# Designing a minibinder against a Cysteiniphilum nucleotidyltransferase domain

How can a small helical protein cover a surface where exposed hydrophobic side chains lie beside acidic ones? Burying nonpolar groups is favorable, but stripping water from a carboxylate is costly unless a new partner compensates. This site, on the polymerase beta nucleotidyltransferase domain-containing protein from Cysteiniphilum, poses that problem.

Target sequence: MMNYGLNNYHIDEIHAILSLFPEIKTAVLFGSRAMGNYKEASDIDIALIGKEINFKVLINLKDQFENSNIPYFVDLVDYQTIASEALLEHIDEVGIIIYNSPSAD

Starting binder: MSELTEEERIEILSEILKILLENGKDVDPEELAEKVHEVLGFDEEEVAEVFAEFLKSDYNYRIVIRFLRSQLKNALEYSDEDEDYEEDD

Co-folded model of the target and the binder:
Amino acid sequence: MMNYGLNNYHIDEIHAILSLFPEIKTAVLFGSRAMGNYKEASDIDIALIGKEINFKVLINLKDQFENSNIPYFVDLVDYQTIASEALLEHIDEVGIIIYNSPSAD
Amino acid sequence: MSELTEEERIEILSEILKILLENGKDVDPEELAEKVHEVLGFDEEEVAEVFAEFLKSDYNYRIVIRFLRSQLKNALEYSDEDEDYEEDD
């Protein structure tokens, strides 16, 4: 079972935190953990999808991760506002959906 | 967003962080909101309100700093350069 270098209860906590924000419809893992070349202490890179995501949501979400038991930095980007073509291409090529909001289904 | 190059985005993000690091949580939220809107696209009034609320404490100031550093890291890592980056060549 591929866990991207994360144990199951960290994954469960990520899902629990994301579920606090109904604006977030989908979360996509990218970066080294998605590519499988992560180091033990690599960041968790997450792109968020949802048309109601705004700056306040991102900052509050970052706050939740900082207060969590997750021992890695969680880097958050809003997919719909990404301006970098290289970052968009990376996410499109290697991104792995790790969360879908129950209300979106 | 076709208006900014990746180098310009890196410069603006670096400038925002410099302003925050130099002024601490006493920074003027409206001074930063214009720059955040320019580089990240979020609504300027919303950003100013979030900064005004979040910069009231040292804890929240650090959350803002860490968020912006993450944005800068991504801009640096995913710049549009193809020459190469096999780290060990």

All structures and binding effects here come from computation, not measurement. Each candidate is made from, and compared with, the best design so far, called the reference. Replacements are always in the binder.

1. What follows from changing Leu68 to Phe in helix 4? The candidate is predicted to bind better. Leucine has no steady contact with the target, whereas the phenylalanine ring rests against target Phe55. The larger side chain probably reaches hydrophobic surface that leucine cannot. This candidate becomes the reference.

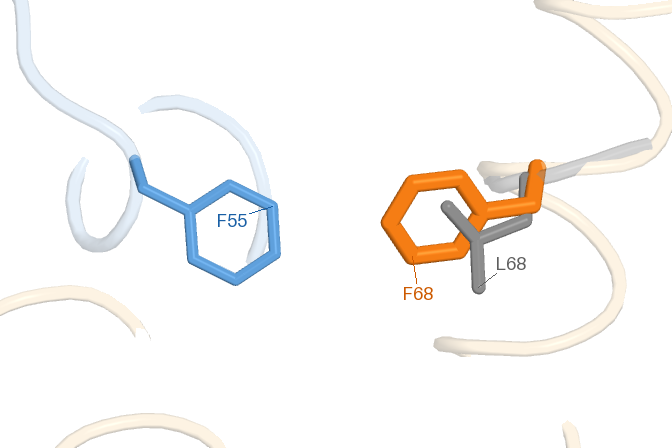
Leu68 to Phe beside target Phe55, with the old side chain gray, the new one orange and the target blue. Each close-up shows one of several predicted models, with close polar atoms joined by dashes; the text counts only contacts that most of the models share.

2. How does the binder fare with Phe54 to Tyr in helix 3 and Ser70 to Ala in helix 4? Predicted affinity is about the same. Tyr54 stays against target Ile59 and adds a hydrogen bond to target Asp63, while Ala70 still touches target Asp75 but loses serine's hydrogen bond to it. Gain and loss may cancel, and the reference stands.

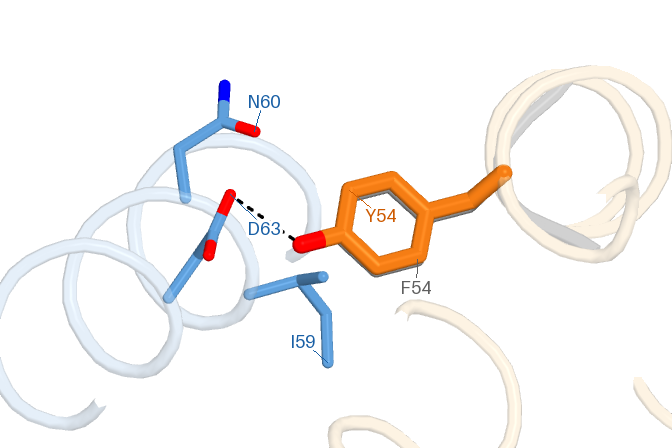
Phe54 to Tyr with target Ile59, Asn60 and Asp63.

3. What is the effect of Tyr59 to Arg and Leu76 to Glu, both in helix 4? The pair is predicted to impair binding severely. In the reference, Tyr59 hydrogen-bonds to target Asp63 and Asn67, and binder Leu76 has no steady target contact. The candidate cannot be placed reliably, so no new contacts explain the result. It is dropped.

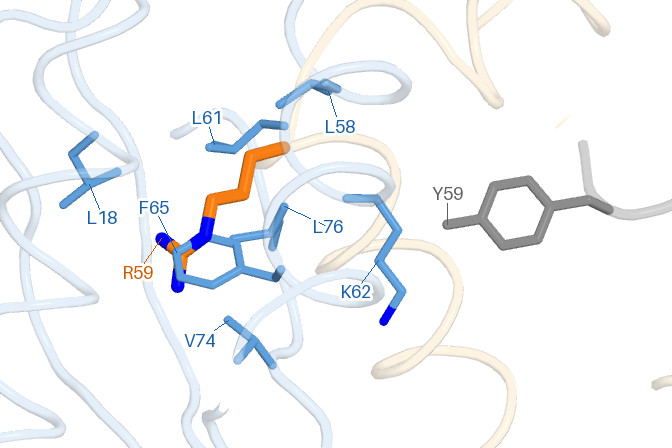
Tyr59 to Arg, overlaid on the reference's pose, with target residues including Leu58, Lys62 and Phe65.

4. What about Phe51 to Tyr in helix 3 with Tyr59 to His? This candidate is predicted to bind far more weakly, and its position on the target is uncertain. Phe51 normally lies against target Phe55, where a hydroxyl may be costly to bury, and histidine may be too short for the hydrogen bonds of Tyr59. Either could be responsible, and neither is kept.

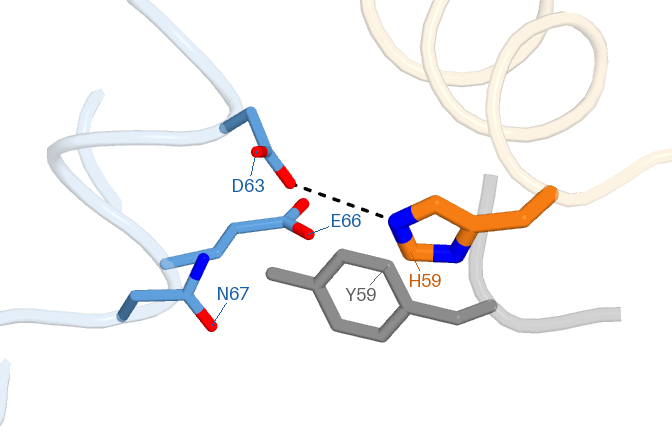
Tyr59 to His with target Asp63, Glu66 and Asn67.

5. What happens when Phe54 to Tyr is combined with Tyr59 to Arg? Predicted affinity increases, and both replacements enter the reference. Tyr54 keeps the contact with target Ile59, while Arg59 trades tyrosine's hydrogen bonds for a salt bridge to target Asp63. A positive charge plausibly suits this acidic stretch of helix. Since arginine is tolerated here, candidate 3 probably suffers from its Glu76 or from that particular pairing.

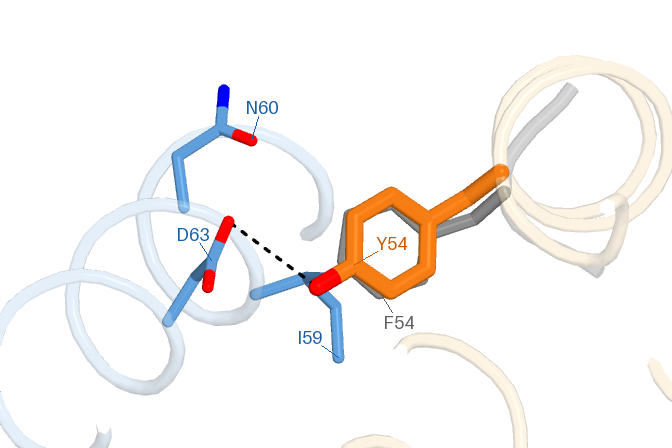
Phe54 to Tyr near target Ile59, Asn60 and Asp63.

6. How do Glu46 to Phe in helix 3 and Asp84 to Leu in the tail affect the design? Predicted binding is essentially unchanged. Glu46 touches target Asn54 and hydrogen-bonds to the backbone of target Phe55 and Lys56. The ring instead lies against target Asn54 and Lys56, perhaps making up in packing what it loses in bonds. Binder position 84 has no steady contact either way. Neither replacement is adopted.

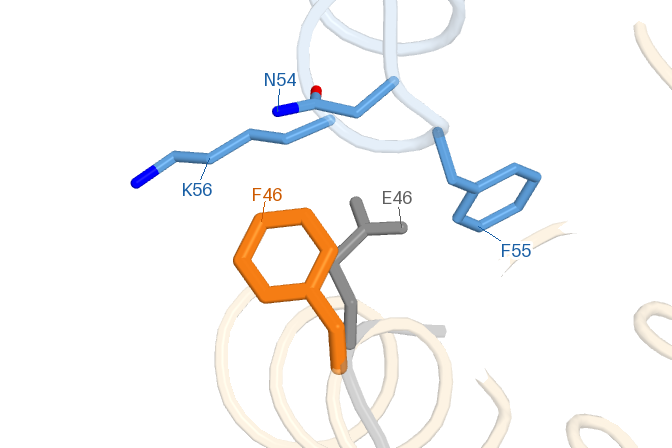
Glu46 to Phe with target Asn54, Phe55 and Lys56.

7. What comes of Gln71 to Trp in helix 4 and Glu86 to Gln in the tail? The candidate is predicted to bind worse and is set aside. Tryptophan meets target Val77 but gives up glutamine's hydrogen bond to the backbone of target Leu76. Binder Phe42 also loses touch with target Asp78, and binder Glu46 loses its bond to the target's Phe55 backbone. With binder position 86 making no steady contact, the bulky indole is the likelier cause.

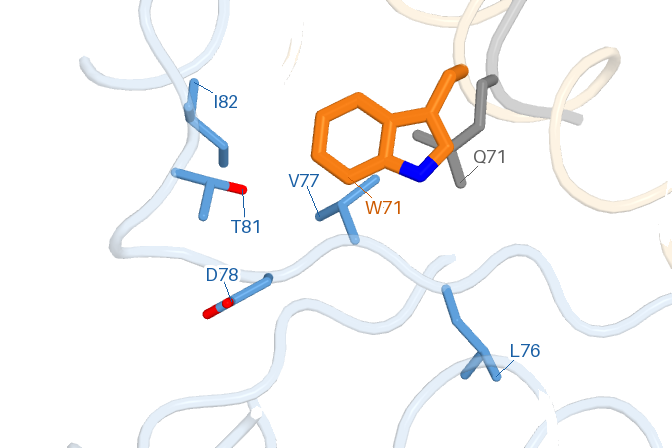
Gln71 to Trp with target Leu76, Val77 and Asp78.

8. Where do Leu40 to Ser in helix 2, Val50 to Ser in helix 3 and Phe68 to His lead? Predicted affinity decreases sharply, and no dependable arrangement of the complex emerges. In the reference, which stays, the Leu40 backbone bonds to target Thr81, and both Val50 and Phe68 cover target Phe55. Making these side chains polar probably weakens that hydrophobic cover or the binder's own fold.

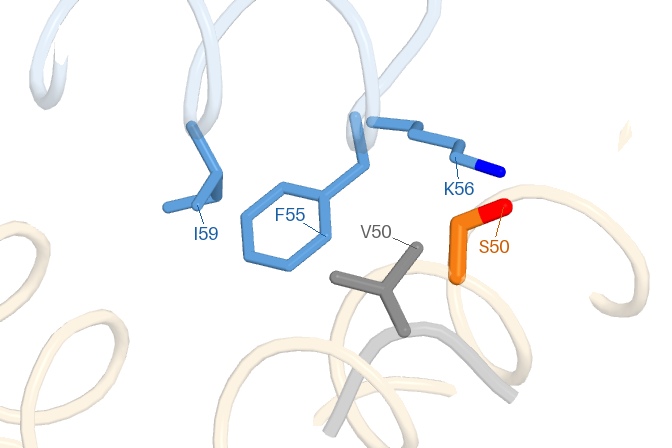
Val50 to Ser, overlaid on the reference's pose, with target Phe55, Lys56 and Ile59.

9. What results from Phe42 to Ile, in the loop before helix 3, with Glu46 to Ser? The candidate is predicted to bind much worse and is discarded. Phe42 spans target Asn54, Phe55, Leu58 and Asp78, of which isoleucine retains only Phe55. Ser46 merely grazes the target, without glutamate's hydrogen bonds. Both new side chains seem too short, and a new bond from binder Tyr54 to target Asn60 does not compensate.

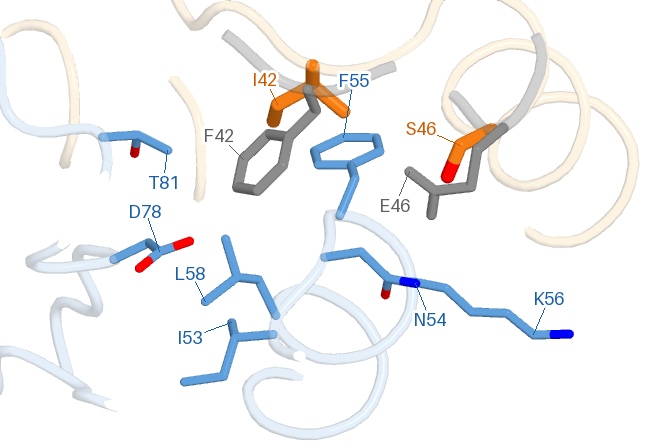
Phe42 to Ile and Glu46 to Ser with target Asn54, Phe55, Lys56, Leu58 and Asp78.

10. How does Leu40 to Gln fare alongside Ser70 to Asn and Asn74 to Lys in helix 4? Together they are predicted to impair binding greatly, so none is kept. In the reference, Ser70 hydrogen-bonds to target Asp75, and Asn74 skims target Asp45, Asp75 and Val77. Lysine might seem suited to those acids, but the modelled complex is too uncertain to show which replacement does the harm.

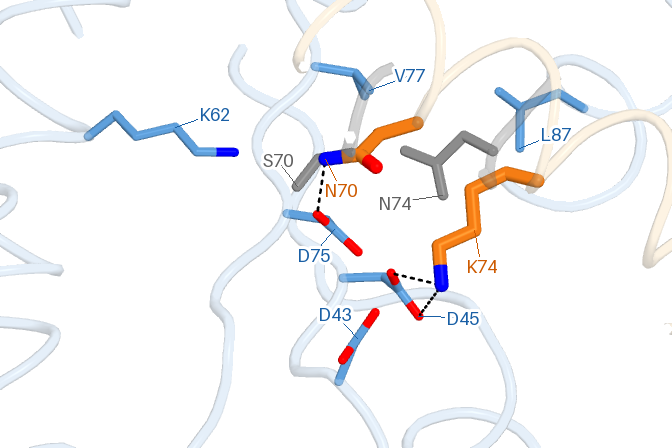
Asn74 to Lys and Ser70 to Asn with target Asp43, Asp45, Asp75 and Val77.

11. What do Phe42 to Tyr and, in helix 4, Ile63 to Ala and Asn74 to Phe do? The candidate is predicted to bind more tightly and becomes the reference. Tyr42 keeps the ring's contacts, reaches target Thr81 and hydrogen-bonds to target Asp78. Phe74 settles against target Phe30, Asp45, Asp75 and Val77. Ala63 keeps target Asp63 but lets go of target Lys62 and Glu66. Elsewhere, binder Tyr54, Arg59 and Val64 gain contacts with target Asn60, Asn67 and Ile59, respectively. Fuller aromatic packing is a plausible reason, though no replacement is tested alone.

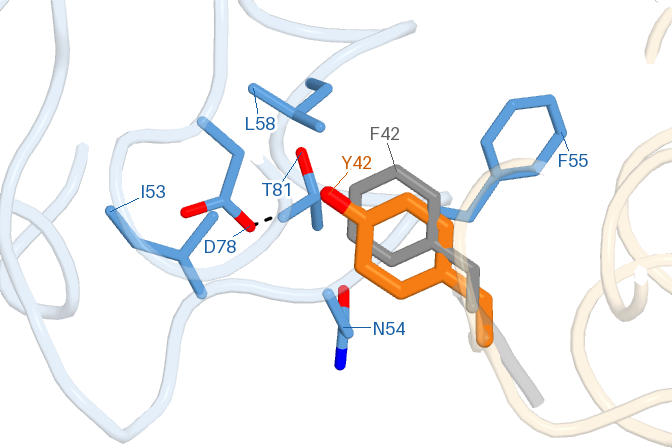
Phe42 to Tyr with target Asn54, Phe55, Leu58, Asp78 and Thr81.

12. What is the outcome of Tyr42 to Met, Val50 to Met and Arg59 to Leu? A large decrease in predicted affinity leaves the reference in place. Met42 holds only target Phe55, Leu59 cannot form the salt bridge to target Asp63, and Met50 has the same partners as valine. Binder Glu46 also loses its bonds to the target backbone, and binder Tyr54 shifts from target Ile59 toward target Lys56. Nonpolar chains apparently cannot stand in for the ring and the charge together.

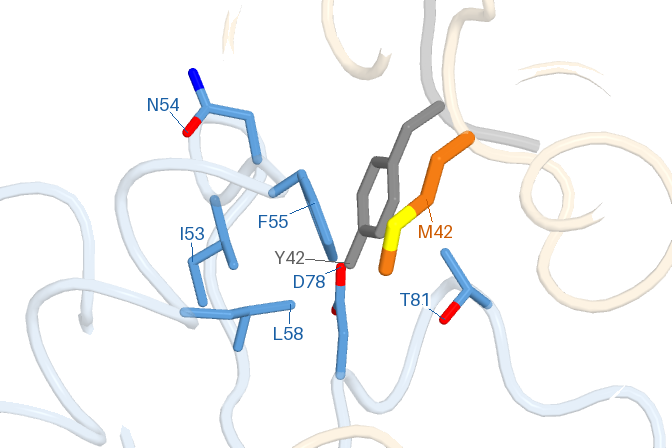
Tyr42 to Met with target Phe55, Leu58, Asp78 and Thr81.

13. What happens with Tyr42 to Phe and, in helix 4, Lys73 to His? The candidate is predicted to bind far more weakly, has no trustworthy placement, and is dropped. In the reference, Lys73 forms salt bridges with target Asp43, Asp45 and Asp75, which a shorter, mostly neutral histidine would struggle to match. Phe42 lacks the hydroxyl that bonds to target Asp78, but earlier references manage without it, so suspicion falls mainly on His73.

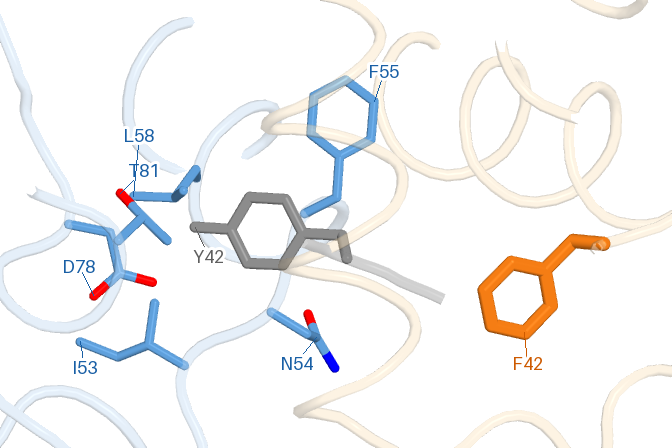
Tyr42 to Phe with target Phe55, Leu58, Asp78 and Thr81.

14. How does the design respond to Met1 to Ser at the N-terminus and Arg66 to Ser in helix 4? The pair is predicted to improve binding, and both are carried forward. Binder position 1 has no steady contact before or after. Ser66 exchanges arginine's salt bridge with target Glu66 for hydrogen bonds to target Lys62 and Glu66. A small neutral hydroxyl may fit beside these opposite charges better than a long cation does.

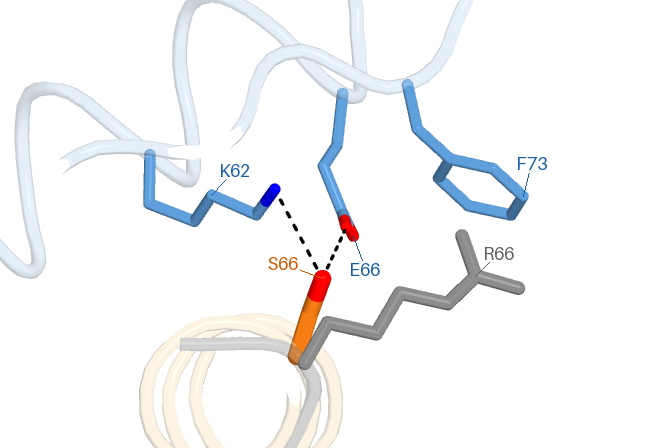
Arg66 to Ser with target Lys62, Glu66 and Phe73.

15. What follows from Gln71 to His, Lys73 to Ile and Glu86 to Lys? Predicted affinity decreases steeply, and the reference is retained. The candidate's contacts cannot be established with confidence. It does lack the glutamine that bonds to the target's Leu76 backbone, and isoleucine offers no charge to the target's aspartate cluster. As in candidate 13, losing Lys73 is a likely but unproven cause.

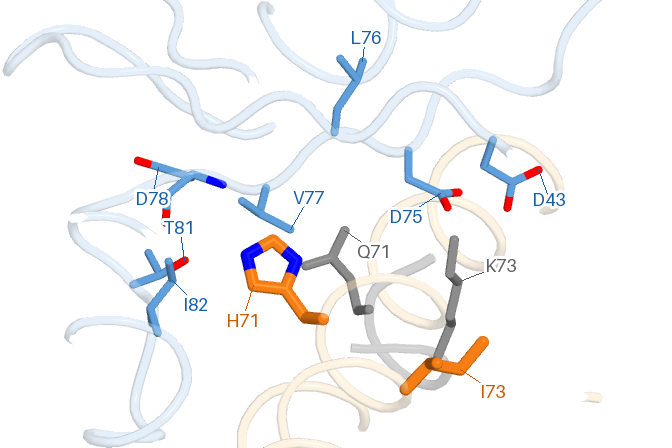
Gln71 to His and Lys73 to Ile with target Asp43, Asp75 and Leu76.

16. What about Ser2 to Asn near the N-terminus with Arg69 to Glu in helix 4? The candidate is predicted to bind about as well as the reference, which stays. Neither position engages the target steadily before or after, which probably explains why even a charge reversal is tolerated.

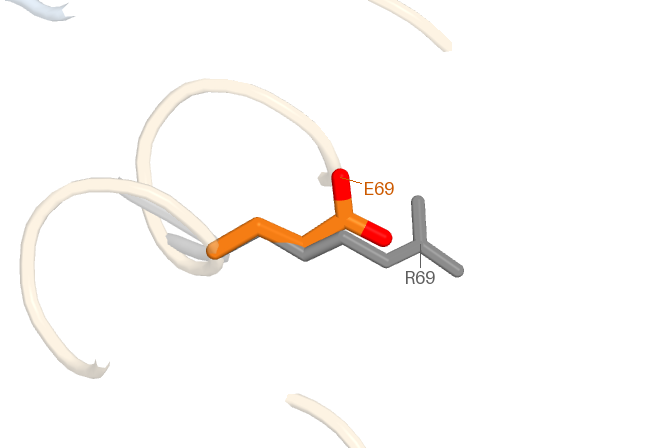
Arg69 to Glu, with no target residue near enough to be drawn.

17. How does Ser2 to Asn fare with Glu34 to Lys in helix 2? Predicted affinity holds roughly level. Asn2 now brushes target Ala83, apparently too lightly to matter, and binder position 34 has no steady contact with either charge. Neither replacement is kept.

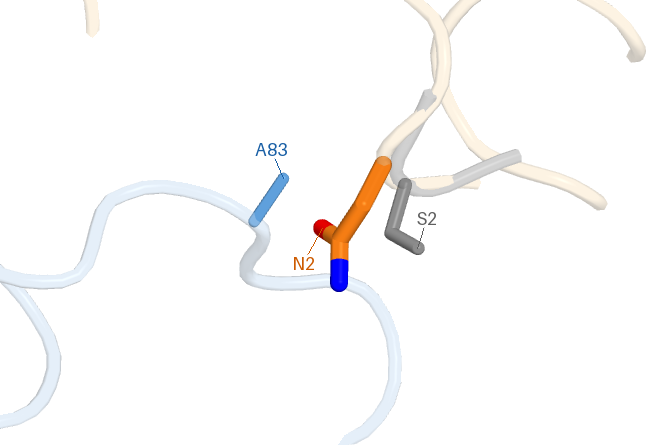
Ser2 to Asn with target Ala83.

The best design overall is candidate 14, which is predicted to bind far better than the starting binder. It carries Met1 to Ser, Phe42 to Tyr, Phe54 to Tyr, Tyr59 to Arg, Ile63 to Ala, Arg66 to Ser, Leu68 to Phe and Asn74 to Phe.

Final binder: SSELTEEERIEILSEILKILLENGKDVDPEELAEKVHEVLGYDEEEVAEVFAEYLKSDRNYRAVISFFRSQLKFALEYSDEDEDYEEDD

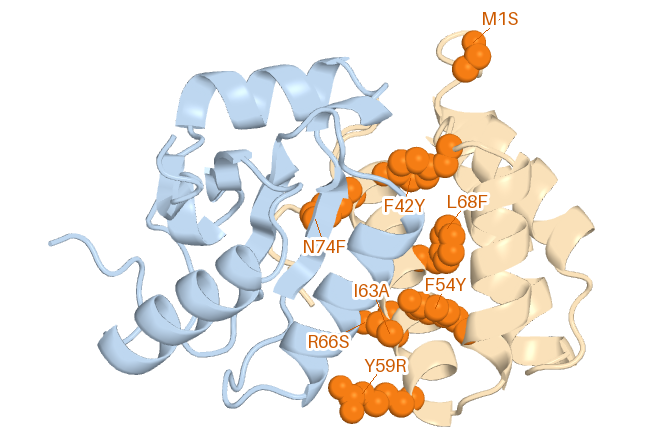
The final complex, with the target pale blue, the binder pale orange and side chains that differ from the start as orange spheres.

The predictions favor a hydrophobic cover over target Phe55, Leu58 and Ile59, supplied by binder Val47, Val50, Phe51, Val64, Phe67 and Phe68. Only Phe68 has its benefit shown in isolation. Around this core they favor aromatic side chains: binder Tyr42 and Tyr54 pack while bonding to target Asp78 and Asn60, and binder Phe74 reaches target Phe30 and Val77. Binder Tyr78, never varied, meets target Leu87 and His90.

Among the polar binder positions, the predictions favor Lys73 facing target Asp43, Asp45 and Asp75, and Arg59 facing target Asp63. They also favor glutamine at 71 for the target backbone, and small residues at 63 and 66 beside target Lys62, though this evidence comes from combined replacements.

They disfavor combinations that remove the binder's charge at 73 or its ring at 42, put a bulky ring at 71, or set polar groups against target Phe55. Candidates changed only at positions with little or no target contact leave predicted affinity about where it is.